Client: Which surface of the target does this nanobody cover?

The target, a DUF2249 domain-containing protein from Burkholderiales: MSLTTYGTQIDLRDIPARDRVALLFNTYRLLQSGQSMELLSDEDLAPLQTEFRLRQPAGFSWAPTEIGPVAWRVRVVRLSHREREVPCGGGCACV

The starting nanobody: QVQLVESGGGLVQPGRSLRLSCAASGYTGIIIRYAWYRQAPGKQRELVASIYLDIFIKYADSVKGRFTISRDNGKNTVYLQMNSLKPEDTAVYYCNVNSRNYWGQGTQVTVSS

Folding the sequences together gives this model.
Amino acid sequence: MSLTTYGTQIDLRDIPARDRVALLFNTYRLLQSGQSMELLSDEDLAPLQTEFRLRQPAGFSWAPTEIGPVAWRVRVVRLSHREREVPCGGGCACV
Amino acid sequence: QVQLVESGGGLVQPGRSLRLSCAASGYTGIIIRYAWYRQAPGKQRELVASIYLDIFIKYADSVKGRFTISRDNGKNTVYLQMNSLKPEDTAVYYCNVNSRNYWGQGTQVTVSS
């Protein structure tokens, strides 16, 4: 039944820390609006999320689907520019 | 559905070269990772090489300097150039896309004196 799991998955455990944000950002750039990728890690992904935000992607959601302590999974969805544009009204942190 | 077709295997003498190919069809997402695995009789399947976009390539220690993975995104195809083949490289070789649990039939590589 493995054929039911189409889509983009990135197993970060195989990837040196120095390459992770570049891979995440370059994968994000290939996604169309509404498409997603799933990240799998043996570490908390909050630092990677922070680095990803510093690269200023146009719009994304970041939804944890598994929270440690053994494995972390996050689904990242590329959002349209309009979906990201106004939710915070200056001064708030947007994700 | 997704189909993976490996080719390019064969019987060769030690020290010779082979080039494996794997075409992926029916895949509708973005292929981030291609990988080659191999499985010899009585052994577990092991990673040989993987390539993530054009950013990161990983090789098993036993093949470094001898094997080269590459990809052609326009054809959804991954390659494995295998130089200086040794008898211990004898195995069925499988490709894999995006670390998903689906596999083709593989291609047999036999290296014998």
């Amino acid at each position: 039944m493995s054929l039911t799991t189409y889509g983009t998955q990135i197993d970060l455990r195989d990837i040196p820390a120095r390459d992770r944000v570049a891979l995440l950002f370059n994968t994000y750039r290939l996604l169309q609006s509404g498409q997603s990728m799933e990240l799998l890690s043996d570490e908390d992904l909050a630092p990677l999320q922070t680095e990803f935000r510093l690269r200023q992607p146009a719009g994304f959601s970041w939804a944890p689907t598994e929270i440690g302590p053994v494995a972390w999974r996050v689904r990242v969805v590329r959002l349209s520019h309009r979906e990201r544009e106004v939710p915070c009204g200056g001064g708030c942190a947007c994700v | 559905q997704v189909q993976l077709v490996e080719s390019g295997g064969g019987l060769v003498q030690p020290g010779r070269s082979l080039r494996l190919s794997c075409a992926a069809s029916g895949y509708t997402g973005i292929i981030i990772r291609y990988a080659w695995y191999r499985q010899a009789p009585g052994k577990q399947r092991e990673l040989v090489a993987s390539i993530y976009l054009d950013i990161f390539i990983k090789y098993a220690d036993s093949v470094k300097g001898r094997f080269t993975i590459s990809r052609d995104n326009g054809k959804n195809t991954v390659y494995l150039q295998m130089n200086s083949l040794k008898p211990e490289d004898t195995a069925v070789y499988y490709c894999n896309v995006n670390s998903r649990n689906y596999w083709g039939q593989g291609t047999q590589v036999t290296v014998s004196s």

Consultant: It covers a patch near the target's N-terminus, where an extended stretch of chain and a loop lie beside a helix bearing leucines and polar side chains. Every structure and binding verdict here comes from computation, not measurement. Numbering runs sequentially along each chain and follows no antibody scheme.

Client: In the binder's CDR2, I55 rests against target L23 and N26. Is binding better after I55V, or not?

Consultant: Better, the prediction says. V55 touches target D19, A22 and L23, and binder D54 gains a hydrogen bond to N26. The shorter side chain may let the loop settle against the helix. This design becomes the parent, the best so far, on which replacements are made and judged.

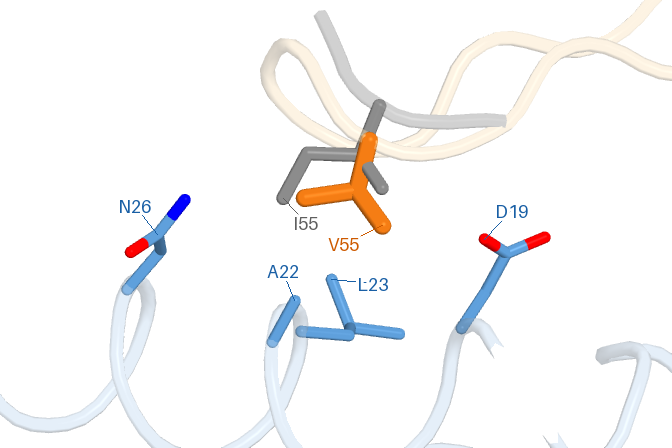
I55V beside target D19, A22, L23 and N26, with the old side chain gray, the new one orange and target residues blue. These views use one predicted model apiece and draw its polar contacts as dashes; the text goes by what most predictions agree on, which may be fewer bonds.

Client: Binder F56 lies against target I15 and P16, while N98 in CDR3 grazes target T8. Will F56N+N98T let the binder engage more strongly?

Consultant: No, far less strongly by prediction, and no reliable bound arrangement emerges. Losing the aromatic ring could be costly, but the two replacements can't be separated. The parent stays.

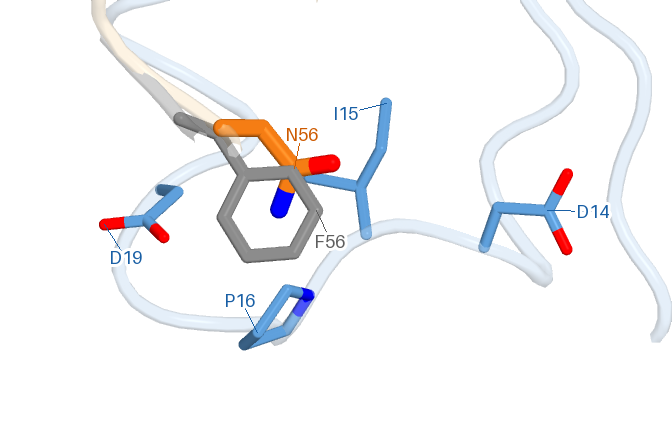
F56N with target D14, I15, P16 and D19.

Client: I32 in CDR1 contacts target T8, I10 and T27. Is I32V a gain or a loss for binding?

Consultant: A predicted gain, so it joins I55V in the parent. Of those partners, V32 keeps only I10. Trimming a methyl group might relieve crowding, though the contacts alone don't explain the improvement.

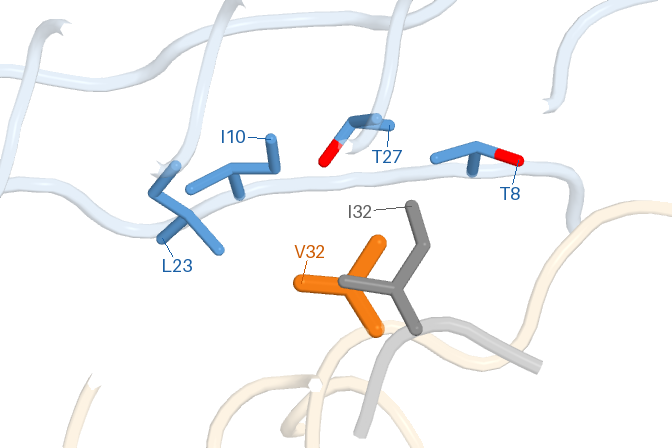
I32V with target T8, I10, L23 and T27.

Client: Also in CDR1, I30 meets target L30 and L31. Does I30Y make this a better binder?

Consultant: No, a far worse one in the model, with no dependable placement on the target. Tyrosine may be too bulky or polar for these leucines. The parent keeps I30.

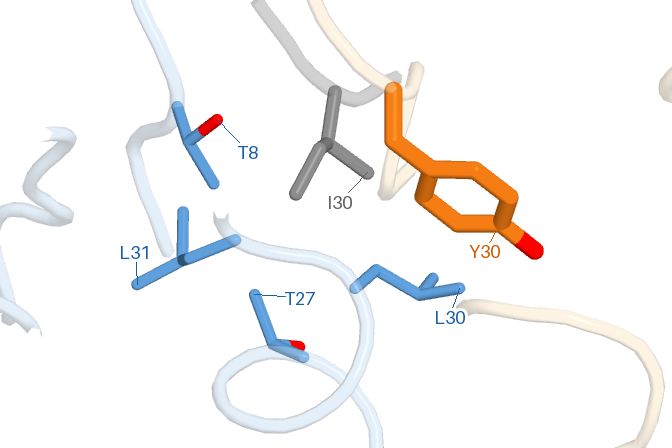
I30Y laid onto the parent's pose, with target T8, T27, L30 and L31.

Client: L53 in CDR2 sits among target L23, N26, T27 and L30. Does L53Y make the binder stick better?

Consultant: No, predicted binding is much worse, so L53 stays. Y53 hydrogen-bonds to T27 but gives up L30, and binder D54 loses its bond to N26. The larger ring probably disturbs the loop's fit.

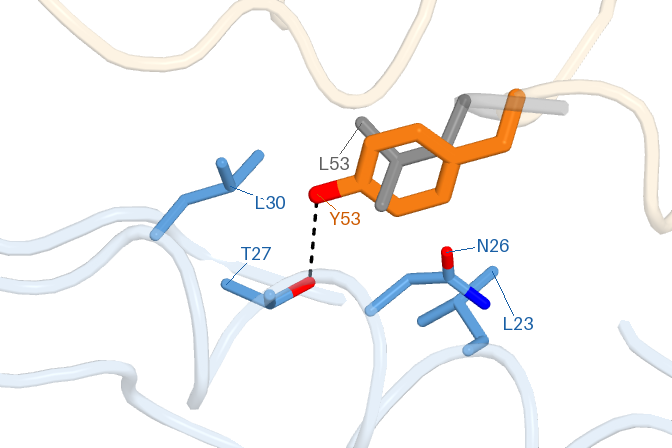
L53Y with target L23, N26, T27 and L30.

Client: Binder I30 touches target L30 and L31, and R100 in CDR3 leans on target Y6. Is binding better after I30F+R100Q, or not?

Consultant: Not. It's predicted to be worse, and both are dropped. F30 adds target T27, Q100 hydrogen-bonds to Y6's backbone, and binder K58 forms a salt bridge with target D14, while binder L53 loses T27. The mostly added contacts don't explain the decline, and neither replacement can be singled out.

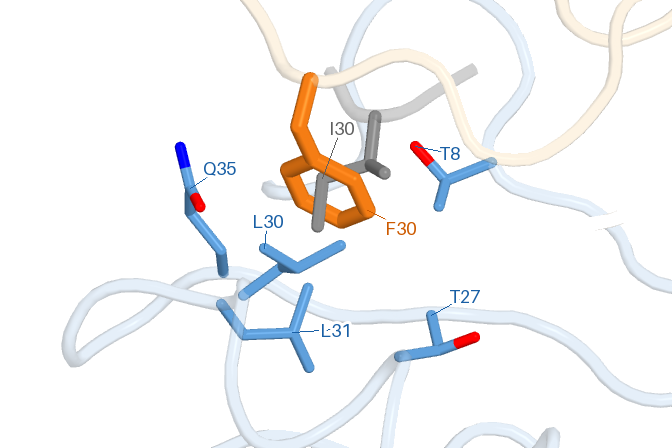
I30F with target T8, T27, L30, L31 and Q35.

Client: F56 in CDR2 covers target I15 and P16. Will F56Y let the binder engage more strongly?

Consultant: Yes, more strongly, as modelled. Y56 retains only P16, so the contacts offer no clear reason. Aromatic rings stack well on proline, and a hydroxyl may suit a partly exposed position. The parent is now I32V+I55V+F56Y.

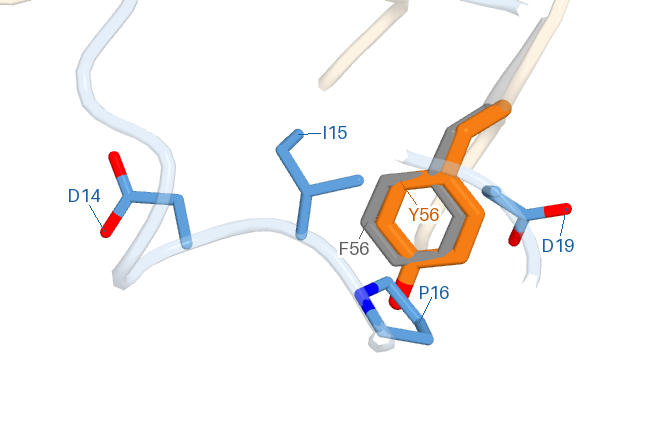
F56Y with target D14, I15, P16 and D19.

Client: Binder Y56 rests on target P16, and binder R100 now hydrogen-bonds to target Q9. Is Y56R+R100K a gain or a loss?

Consultant: A large predicted loss, with no trustworthy complex, so neither is kept. Removing the ring at binder position 56 is again a suspect, but lysine also can't reproduce arginine's hydrogen-bonding geometry.

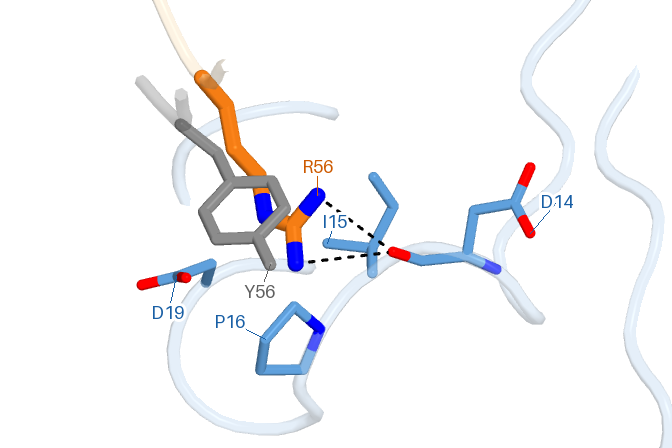
Y56R with target D14, I15, P16 and D19.

Client: N101 in CDR3 has no consistent partner on the target. Does N101Q make this a better binder?

Consultant: No, it's predicted to be about the same, and the parent stands. Q101 only brushes target L3, T4 and T5, probably too lightly to matter.

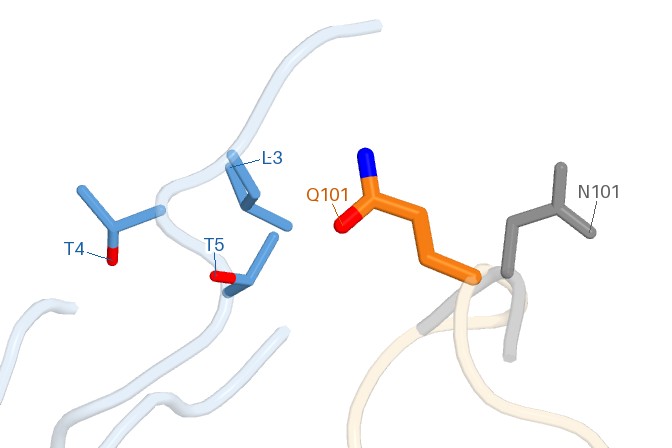
N101Q with target L3, T4 and T5.

Client: S99 in CDR3 also lacks a lasting contact. Does S99A make the binder stick better?

Consultant: No, computed binding stays roughly where it was. A99 finds no partner either, suggesting the serine hydroxyl adds little. The parent keeps S99.

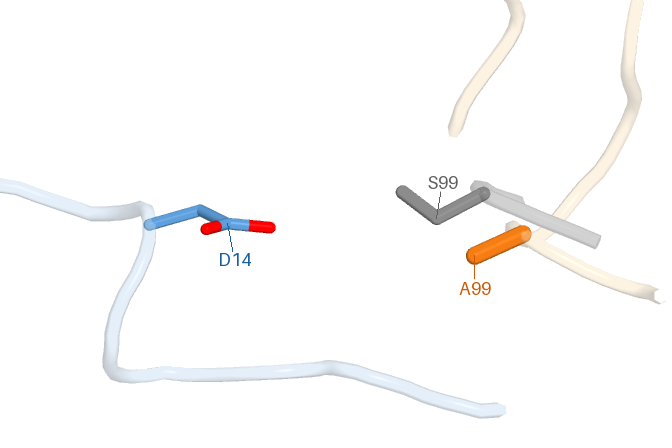
S99A with target D14.

Client: D54 in CDR2 hydrogen-bonds to target N26. Is binding better after D54P, or not?

Consultant: Not. It's predicted to be far worse, without a convincing docked position. Proline can't make that side-chain bond and restricts the backbone, and either could upset the loop. D54 stays.

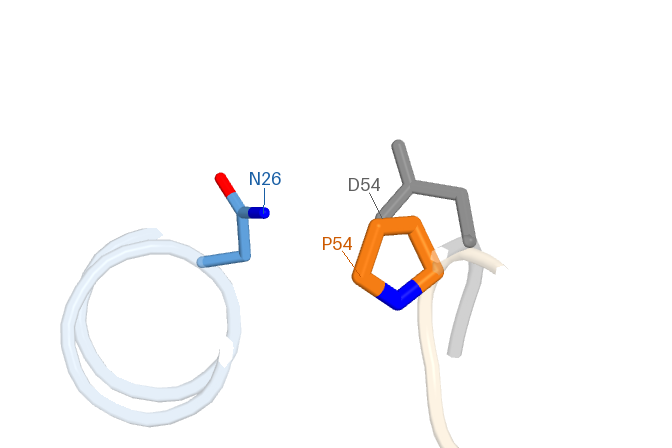
D54P with target N26.

Client: In this parent, binder I30 touches target T8, L30 and L31, and its backbone hydrogen-bonds to T8. Will I30Y let the binder engage more strongly here?

Consultant: No, far less strongly in the model, again with no reliable placement, so it is discarded. The same result on two parents suggests the ring itself fits poorly.

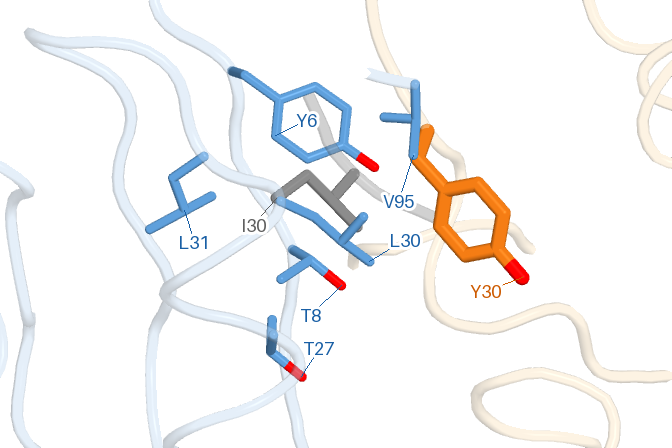
I30Y with target Y6, T8, T27, L30, L31 and V95.

Client: Binder L53 still contacts target L23, N26, T27 and L30. Is L53Y a gain or a loss on this parent?

Consultant: A predicted loss, so leucine remains. Y53 keeps those partners and hydrogen-bonds to T27, but the bonds from binder Y52 to target D14 and binder D54 to target N26 disappear. Accommodating the ring seems to cost its neighbours their alignment.

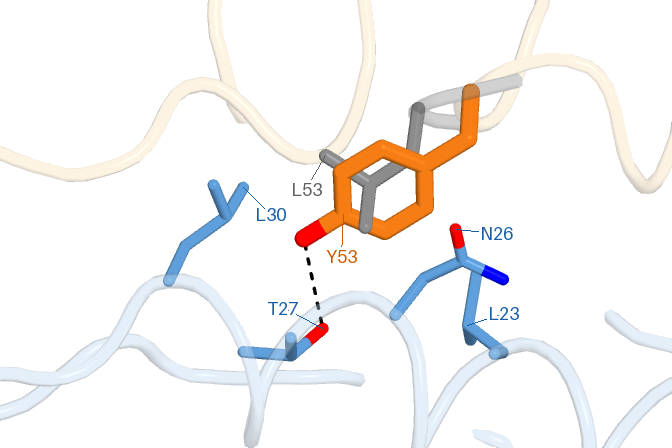
L53Y with target L23, N26, T27 and L30.

Client: Binder N98 now skims target G7 and Q9. Does N98Y make this a better binder?

Consultant: No, it's essentially no different by prediction, and isn't carried forward. Y98 lies against target D11, but a ring beside a carboxylate probably offers little.

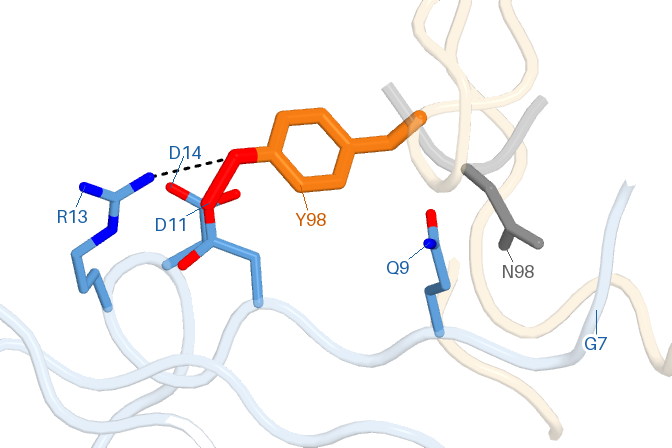
N98Y with target G7, Q9, D11, R13 and D14.

Client: Binder V55 nestles among target D19, A22, L23 and N26, while Y102 in CDR3 has no stable contact. Does V55L+Y102A make the binder stick better?

Consultant: No, predicted binding is much worse, and the parent stays. L55 keeps only L23 and N26, A102 has no regular partner, and binder D54 loses its bond to N26. That resembles the earlier isoleucine, hinting that leucine is too large, though removing Y102 may also matter.

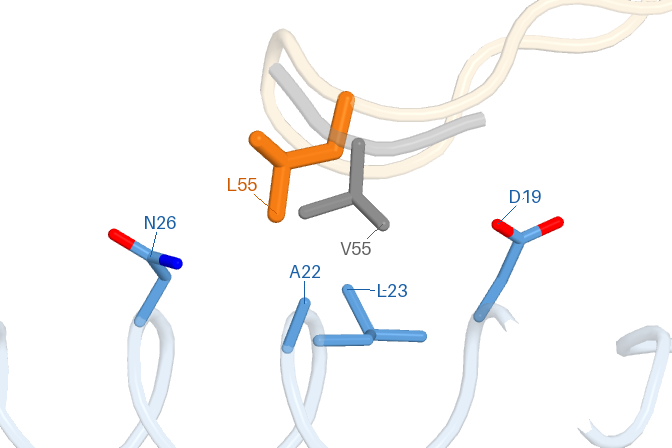
V55L with target D19, A22, L23 and N26.

Client: T28 in CDR1 hydrogen-bonds to the backbone of target Y6, and binder N101 still has no fixed partner. Is binding better after T28P+N101Q, or not?

Consultant: Better, by prediction, and both enter the parent. P28 only grazes target Y6 and G7, and Q101 makes no sustained contact. Since N101Q alone changes little, T28P is the likelier cause. The contacts don't explain it, but proline may stiffen CDR1 in a useful shape.

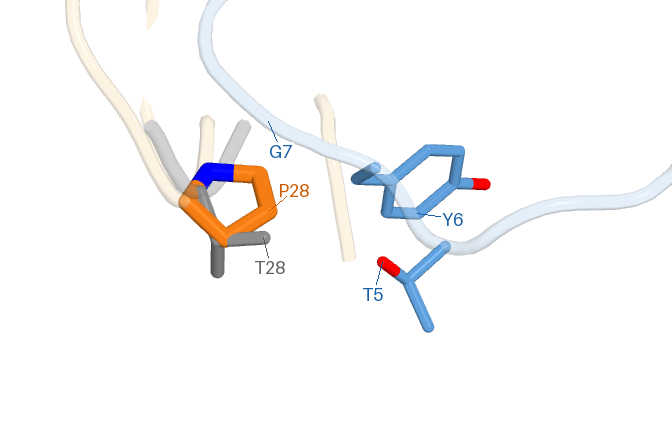
T28P with target T5, Y6 and G7.

Client: Binder V55 still meets target D19, A22, L23 and N26. Will V55K let the binder engage more strongly?

Consultant: No, far less strongly, as computed, so V55 stays. K55 holds no contact, even with acidic D19. Binder Y56 gains target L23, but binder V32 loses I10 and L23, and binder Y52 loses its bond to D14. A long, charged side chain probably can't fit here and shifts the interface.

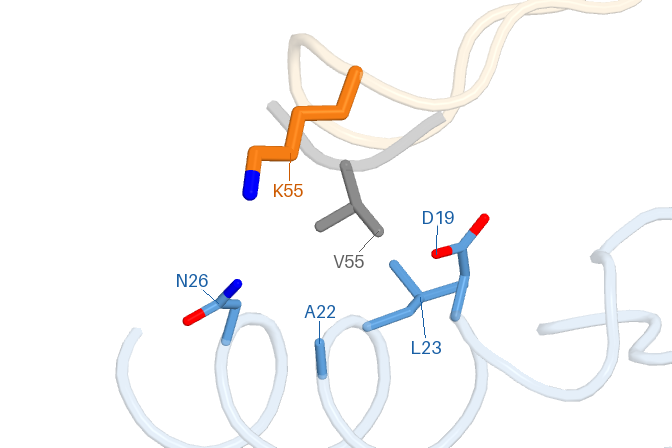
V55K with target D19, A22, L23 and N26.

Client: G29 in CDR1 lightly touches target G7 and T8. Is G29P a gain or a loss?

Consultant: A predicted loss, so glycine stays. P29 has no persistent contact, binder I30 stops packing against target T8, and binder V32 loses target L23. The loop may need a backbone shape here that proline forbids.

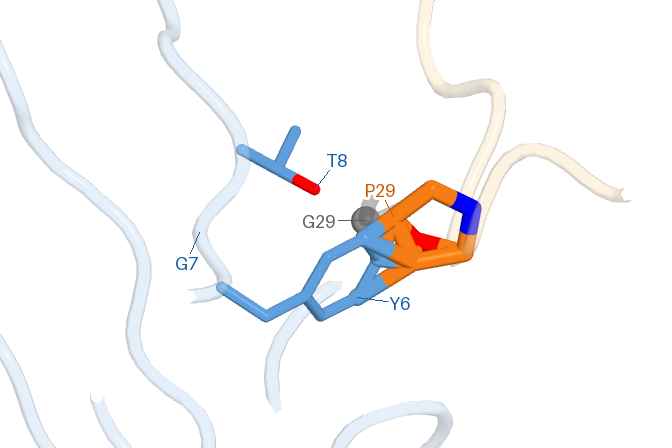
G29P with target Y6, G7 and T8.

Client: Y52 in CDR2 hydrogen-bonds to target D14 and presses against D14, I15 and L23. Does Y52K make this a better binder?

Consultant: No, a far worse one by prediction, with no credible bound arrangement. Lysine could in principle pair with D14, but probably can't replace a ring spanning I15 and L23. Y52 stays.

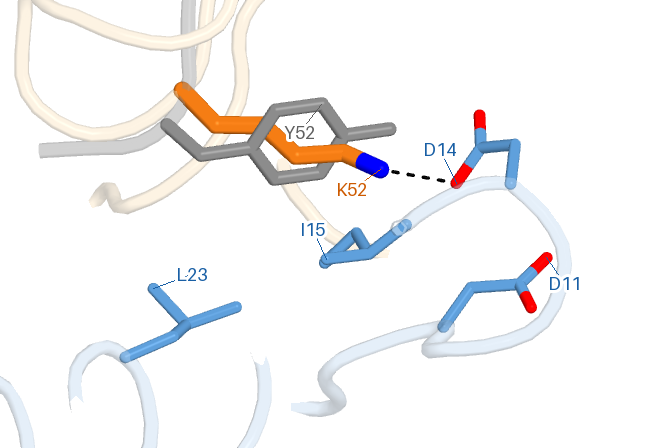
Y52K with target D11, D14, I15 and L23.

Client: Which design comes out best overall?

Consultant: T28P+I32V+I55V+F56Y+N101Q. It is predicted to bind far better than the starting nanobody, and its interface is modelled with confidence.

Its sequence: QVQLVESGGGLVQPGRSLRLSCAASGYPGIIVRYAWYRQAPGKQRELVASIYLDVYIKYADSVKGRFTISRDNGKNTVYLQMNSLKPEDTAVYYCNVNSRQYWGQGTQVTVSS

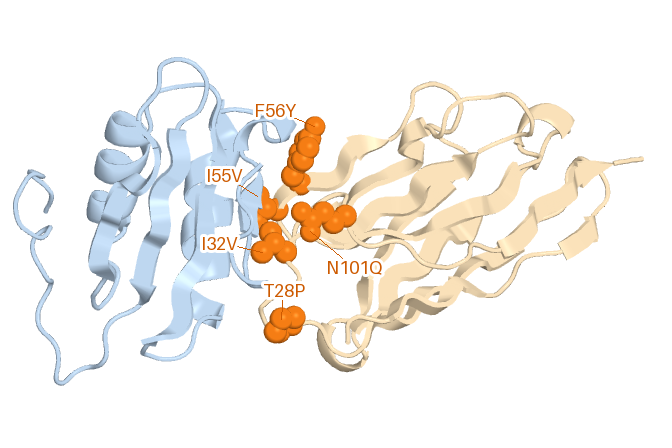
The final complex, with the target pale blue, the binder pale orange and side chains that differ from the start as orange spheres.

Client: What does this target want from a binder?

Consultant: The predictions favor a closely fitted CDR2. Binder Y52 supplies a ring for target I15 and L23 and a hydrogen bond to D14. Along the target helix, the preferred binder residues are leucine at 53, aspartate at 54 to bond with target N26, and a small, nonpolar valine at 55. Binder position 56 appears to suit an aromatic ring over target P16, with tyrosine ahead of phenylalanine.

In CDR1, they favor aliphatic side chains: I30 against target T8 and L30, and V32 against target I10 and L23. Proline seems welcome at binder position 28, whereas 29 does better as glycine.

In the final model, binder Y27 and N98 also hydrogen-bond to the backbone of target G7, binder R100 forms salt bridges with target D11 and D14, and binder Y102 rests on target Y6. No design isolates the value of Y27, R100 or Y102, and single replacements at binder positions 98, 99 and 101 change little.

The predictions argue against tyrosine at binder positions 30 and 53, lysine at 52 and 55, and proline at 29 and 54. Against this helix, they favor compact side chains that preserve their neighbours' hydrogen bonds over larger ones that add a bond of their own.